Designing an antibody against MecI, swap by swap

The target is MecI, the bacterial repressor that regulates methicillin resistance.

Target sequence: MGKKQNKSTQMKPTDGEQEILSALWALEKATVRQVYTELSGKRDVGYTTVLKLMQIMFEKGLLDRDETSRSHMYWPRQKAQVTQRRLVNDFVQKVFGGSTGKLVLNALSTKKATPAEIADIRKMLDEMGADE

The site is mostly helical. It centres on the stretch from T48 to K60, where greasy side chains (L51, L53, I56) sit among charged and polar ones (K52, Q55, E59, K60). T14 and E17 flank it on one side, and the strand and loop residues R65, E67, H72 and Y74 on the other. The binder is an antibody Fv that begins with most of its contacts on the heavy chain.

Starting design: VH: EVQLQQSGAELVRPGALVKLSCKASGFTISTYFMHWVKQRPEQGLEWIGRIFPMEDYKIYDPKFQGKASITADTSSNTAYLQLSSLTSEDTAVYYCARVLVLTEDDYLDYWGQGTSVTVSS VL: DIQMTQSPASLSVSVGETVTITCRASENIGNKLAWYQQKQGKSPQLLVYAASNLADGVPSRFSGSGSGTQYSLKINSLQSEDFGNYYCQHAHSDPPITFGGGTKLEIK

Antibody residues always carry VH (heavy chain) or VL (light chain), and residues without a prefix belong to MecI. Numbering runs sequentially along each chain. Every structure and outcome here comes from computation, and none is measured. At each step, a script makes one or more swaps in the best design so far, called the reference, and the variant is compared with it.

Step 1. Problem: Is VH E55S predicted to bind better than the reference, worse, or the same? Solution: Worse. In CDR-H2, VH E55 hydrogen bonds to T14, forms a salt bridge with K60 and lies against E17, L53 and I56. Serine only grazes I56. Shortening the side chain removes an acid from beside the acidic E17, but that relief apparently does not pay for the lost bonds and packing. The starting design remains the reference.

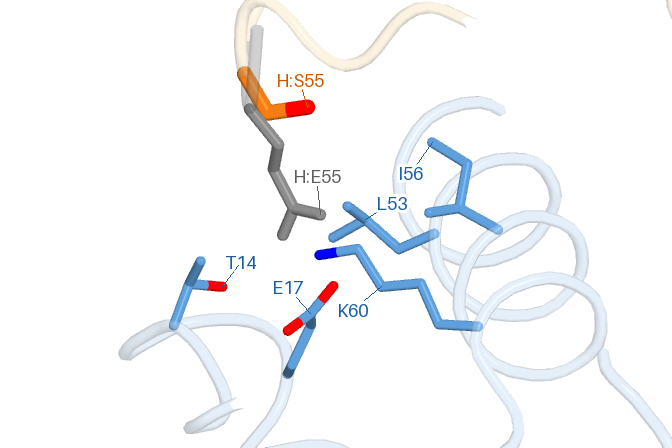
VH E55S near T14, E17, L53, I56 and K60, with the old side chain in gray, the new one in orange and target residues in blue. The close-ups each come from a single predicted structure, whose polar contacts are dashed; the discussion ignores those that don't recur across predictions.

Step 2. Problem: Is VH E104R bad news for predicted binding? Solution: Yes, very bad news. VH E104, in CDR-H3, rests against L51 and H72, hydrogen bonds to H72 and Y74, and makes a backbone hydrogen bond with Q55. With arginine, the model cannot place the antibody reliably, so there are no new contacts to read. A longer, positive side chain plausibly fits poorly where an acid was accepting hydrogen bonds. The swap is dropped.

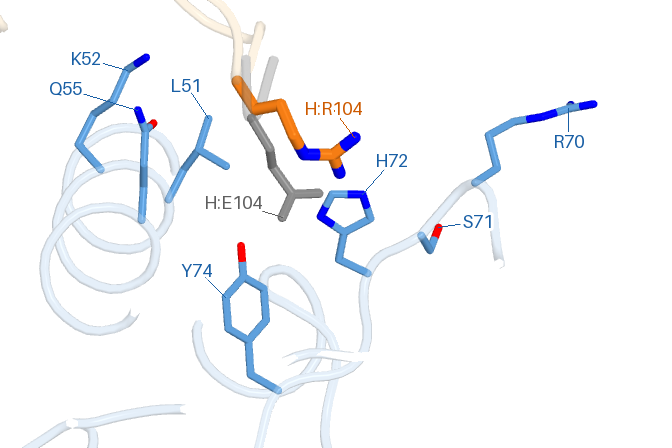
VH E104R with target residues L51, K52, Q55, R70, S71, H72 and Y74.

Step 3. Problem: How does the prediction rate VH F33E/T103F: better, worse or a tie? Solution: Far worse. In the reference, the ring of VH F33 in CDR-H1 covers K52, Q55 and I56, while VH T103 in CDR-H3 makes a backbone hydrogen bond with K52. Again, no trustworthy arrangement of the complex emerges. Putting a charge against I56 could be costly, as could crowding CDR-H3 with a ring, but the two effects cannot be separated. Neither swap is kept.

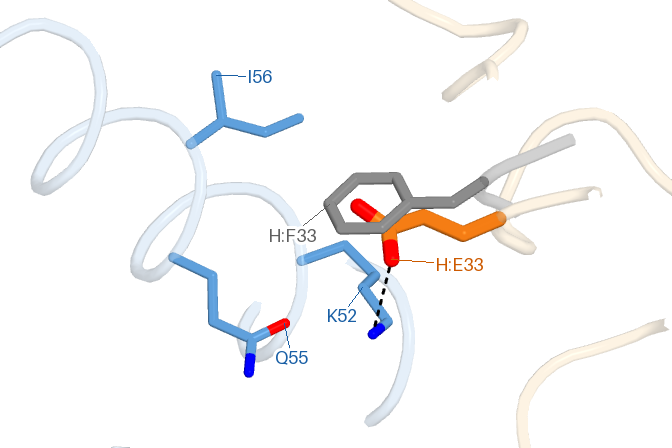
VH F33E with target residues K52, Q55 and I56.

Step 4. Problem: Is VH E55V/VL S93G expected to bind worse? Solution: Yes, worse. Valine makes only glancing contact with L53 and I56, and it cannot replace the bonds to T14 and K60. VH Y57 gains a hydrogen bond to E59, while VH E104 loses its backbone bond with Q55. VL position 93, in CDR-L3, has no lasting contact in either form. The resemblance to step 1 points to the missing glutamate, though the glycine may contribute. The reference stands.

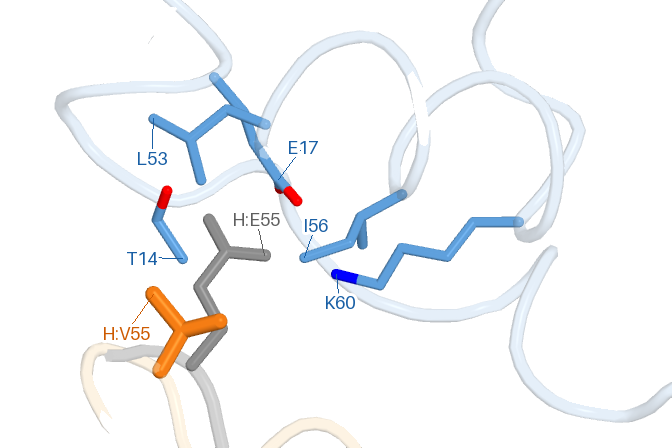
VH E55V with target residues T14, E17, L53, I56 and K60.

Step 5. Problem: Does VH R50K come out better, worse or the same in predicted binding? Solution: Worse. Lysine preserves this CDR-H2 position's salt bridge with E59, but the surroundings shift. VH F52 loses L53, VH E55 loses its bridge to K60, and VH D106 ends up near the like-charged E59. There are gains too, including a bridge from VH D105 to R65. The cost seems to lie in the disturbed neighbours, which a conserved charge does not protect. Arginine stays.

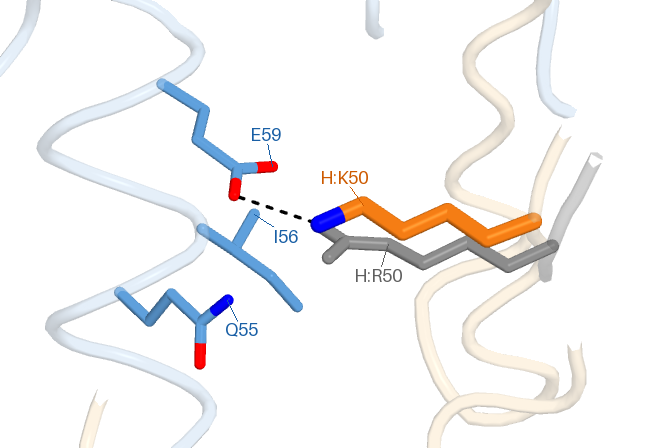
VH R50K with target residues Q55, I56 and E59.

Step 6. Problem: Does VH Y57L/VL D94P spell trouble for binding in the model? Solution: Yes, predicted binding suffers. VH Y57, in CDR-H2, spans I56 and K60, whereas leucine reaches only I56. Nearby, VH E55 loses its hold on T14. In CDR-L3, proline gives up the faint contact between VL D94 and K3. The tyrosine ring may help seat this edge of the interface, but the proline could share the blame. Both swaps are discarded.

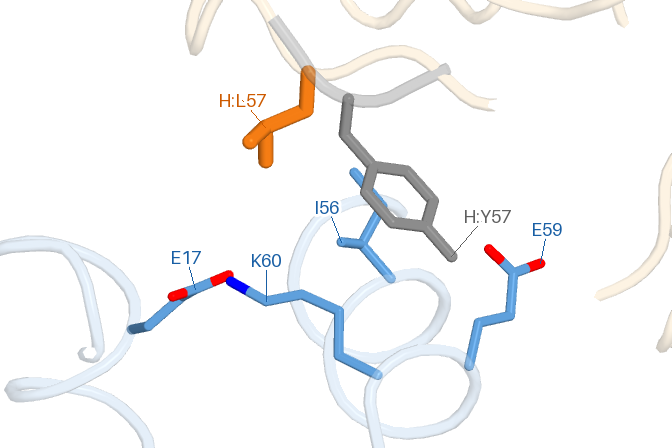
VH Y57L with target residues E17, I56, E59 and K60.

Step 7. Problem: Better, worse or tie: what is the prediction for VH F33L/V99D? Solution: Better. VH V99, in CDR-H3, scarcely reaches K52, but aspartate settles against it and forms a salt bridge. VH L33 keeps greasy contact with K52 and I56 while letting go of Q55. Elsewhere, VH Y57 hydrogen bonds to E59 and VH D105 bridges to R65. Giving K52 a charged partner is an attractive explanation, although neither swap is tested alone. This variant becomes the reference.

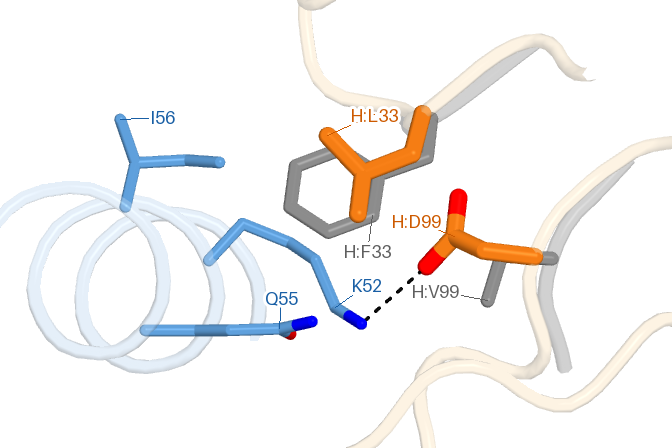
VH F33L and VH V99D with target residues K52, Q55 and I56.

Step 8. Problem: Will VH F52E/E55M weaken predicted binding? Solution: Yes, by a large margin. In the reference, VH F52 lies across K52, L53 and I56, and VH E55 ties T14 and K60 to the same loop, CDR-H2. The variant docks differently: VH E52 meets K79 and A80, and VH M55 meets W25 and A80. Losing the greasy ring and the polar anchor together probably leaves the loop ill suited to its original patch. The reference is unchanged.

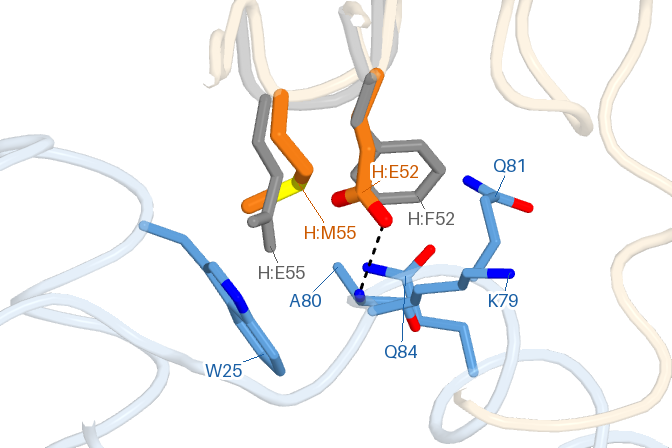
VH E55M and VH F52E with target residues W25, K79, A80, Q81 and Q84, the old binder overlaid on the new pose.

Step 9. Problem: Next to the reference, is VH F52Y/L102G modelled as a better, worse or equal binder? Solution: Worse. Tyrosine covers K52, L53 and I56 just as phenylalanine does, and VH position 102 in CDR-H3 only brushes L51 before and after. VH Y57 loses its hydrogen bond to E59, but the contacts otherwise explain little. The added hydroxyl may be awkward on a greasy patch, or glycine may loosen the loop. Neither swap goes forward.

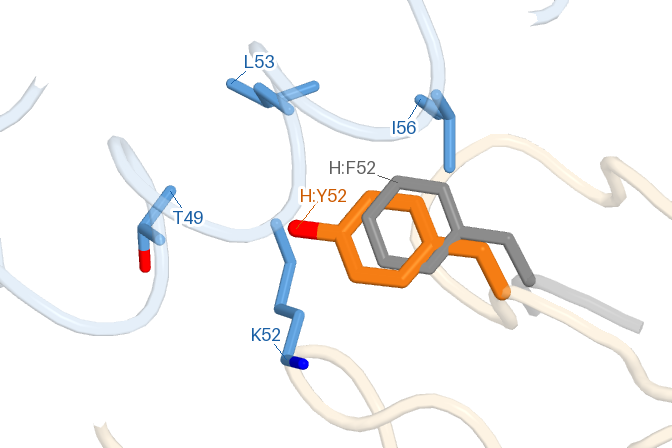
VH F52Y with target residues T49, K52, L53 and I56.

Step 10. Problem: Is VH R50H/VL K32L bad news for expected binding? Solution: No, it is roughly neutral. Histidine trades the salt bridge with E59 for a hydrogen bond. In CDR-L1, leucine gives up the bridge from VL K32 to E67 and only skims E67 and H72, but it also removes a positive charge from beside R65. VH D105 gains a hydrogen bond to H72 and VH L102 reaches Y47, while contacts with K52 and T48 are lost from VH L33 and VH V101, respectively. Gains and losses may simply cancel, and the reference stays.

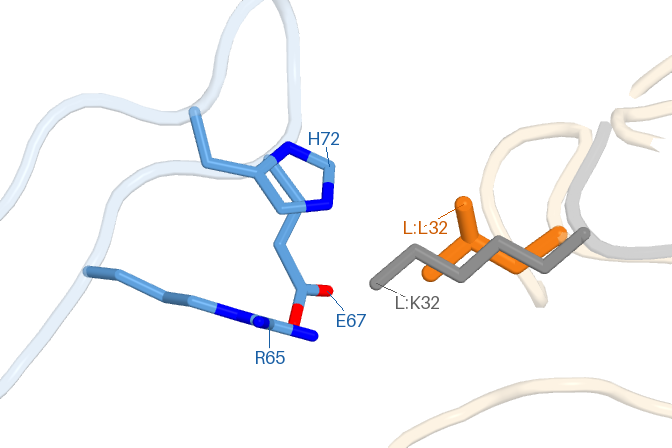
VL K32L with target residues R65, E67 and H72.

Step 11. Problem: Which tag does the prediction give VH E104D: better, worse or tie? Solution: Better. Aspartate is one carbon shorter and no longer rests on V32 or Y74. It keeps the contacts with L51 and Q55 and the hydrogen bond to Y74, then adds a hydrogen bond to H72 plus a salt bridge and backbone bond with R65. VH L100 also gains a backbone bond with K52. The shorter acid appears to put its charge where R65, H72 and Y74 can all use it, which also fits the result for arginine in step 2. This is the new reference.

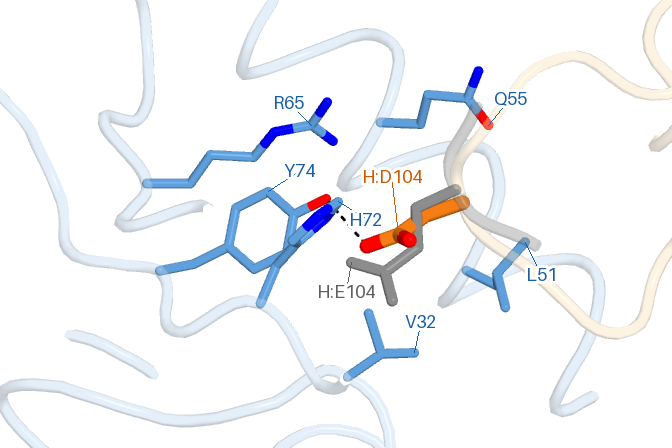
VH E104D with target residues V32, L51, Q55, R65, H72 and Y74.

Step 12. Problem: Is VL G30Y/D94K predicted to bind worse? Solution: No, better. Neither position has a lasting contact in the reference. Now VL Y30 in CDR-L1 leans on T68, and VL K94 in CDR-L3 lies along F58 and E59, despite the nearby positive R77. VL K32 also picks up H72, and VL H92 picks up E67. The broader light-chain footprint probably helps, though the credit cannot be divided between the swaps. Both join the reference.

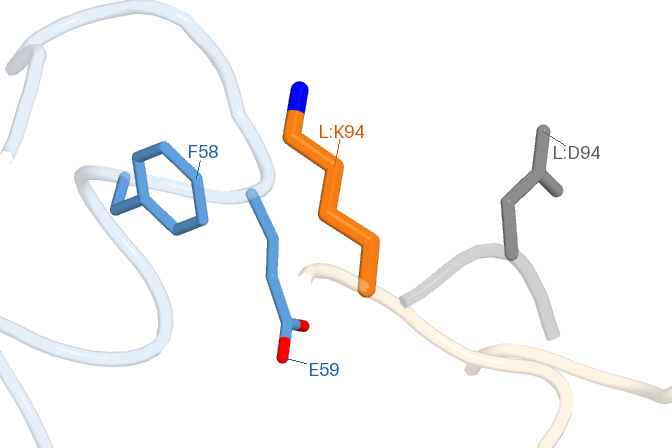
VL D94K with target residues F58 and E59, the old binder overlaid on the new pose.

Step 13. Problem: Is predicted binding better, worse or the same with VH F52W/D99W? Solution: Far worse. Both tryptophans touch more of the target: VH W52 adds T49, and VH W99 meets T48, L51 and K52. However, the salt bridge to K52 is gone, VH M54 loses T49, and VH E55 loses T14. The bulky rings seem to gain their contacts at the expense of better-matched ones. Both are rejected.

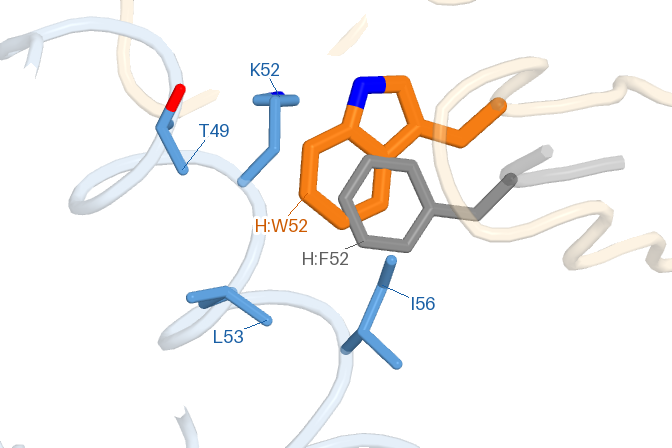
VH F52W with target residues T49, K52, L53 and I56.

Step 14. Problem: Does VL Y30H hurt predicted binding? Solution: No, it is about the same. Histidine sits against T68 as tyrosine does, which suggests that either ring can supply this contact. Tyrosine stays in the reference.

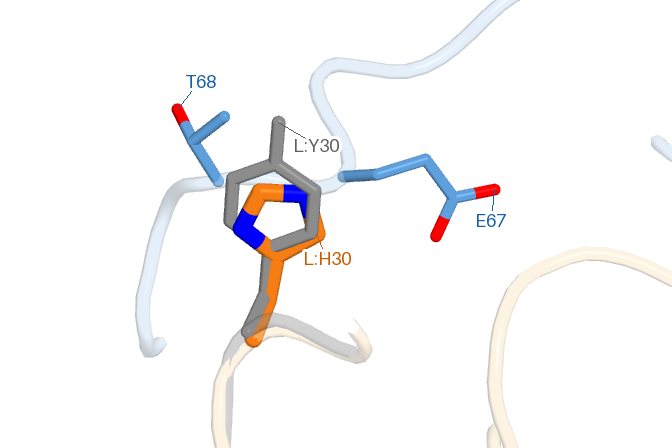
VL Y30H with target residues E67 and T68.

The best design is the one from step 12, carrying VH F33L/V99D/E104D and VL G30Y/D94K. It has a confidently modelled interface and is predicted to bind far better than the starting design.

Final design: VH: EVQLQQSGAELVRPGALVKLSCKASGFTISTYLMHWVKQRPEQGLEWIGRIFPMEDYKIYDPKFQGKASITADTSSNTAYLQLSSLTSEDTAVYYCARDLVLTDDDYLDYWGQGTSVTVSS VL: DIQMTQSPASLSVSVGETVTITCRASENIYNKLAWYQQKQGKSPQLLVYAASNLADGVPSRFSGSGSGTQYSLKINSLQSEDFGNYYCQHAHSKPPITFGGGTKLEIK

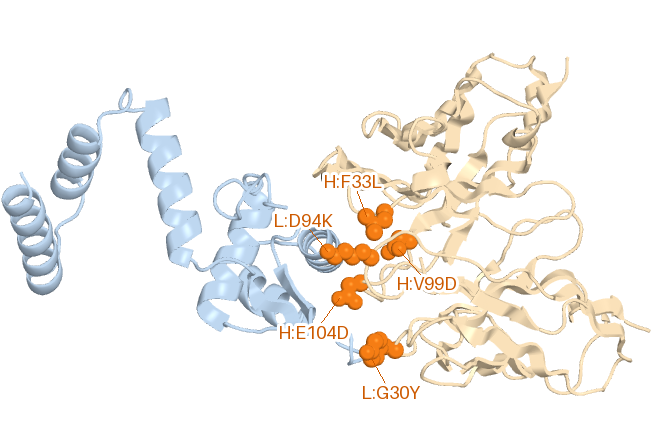
The whole final complex, with the target in pale blue, the binder in pale orange and side chains that differ from the start as orange spheres.

So what does MecI want from a binder? The predictions favor well-placed acids around a moderately sized greasy core. The clearest case is aspartate at VH 104, facing R65, H72 and Y74. Glutamate at VH 55 serves T14 and K60, and the best design pairs K52 with aspartate at VH 99. VH F52 covers L53 and I56, with VH L33 alongside on K52, while VH R50 and VH Y57 engage E59. On the light chain, the model favors a ring at VL 30 against T68 together with lysine at VL 94 along F58 and E59.

The predictions argue against arginine at VH 104, small uncharged residues at VH 55 and lysine at VH 50. Variants with an acid at VH 33 or VH 52, or tryptophans at VH 52 and VH 99, fare especially badly, though those warnings all come from paired swaps. On this surface, the right charge at the right reach appears to matter more than added bulk.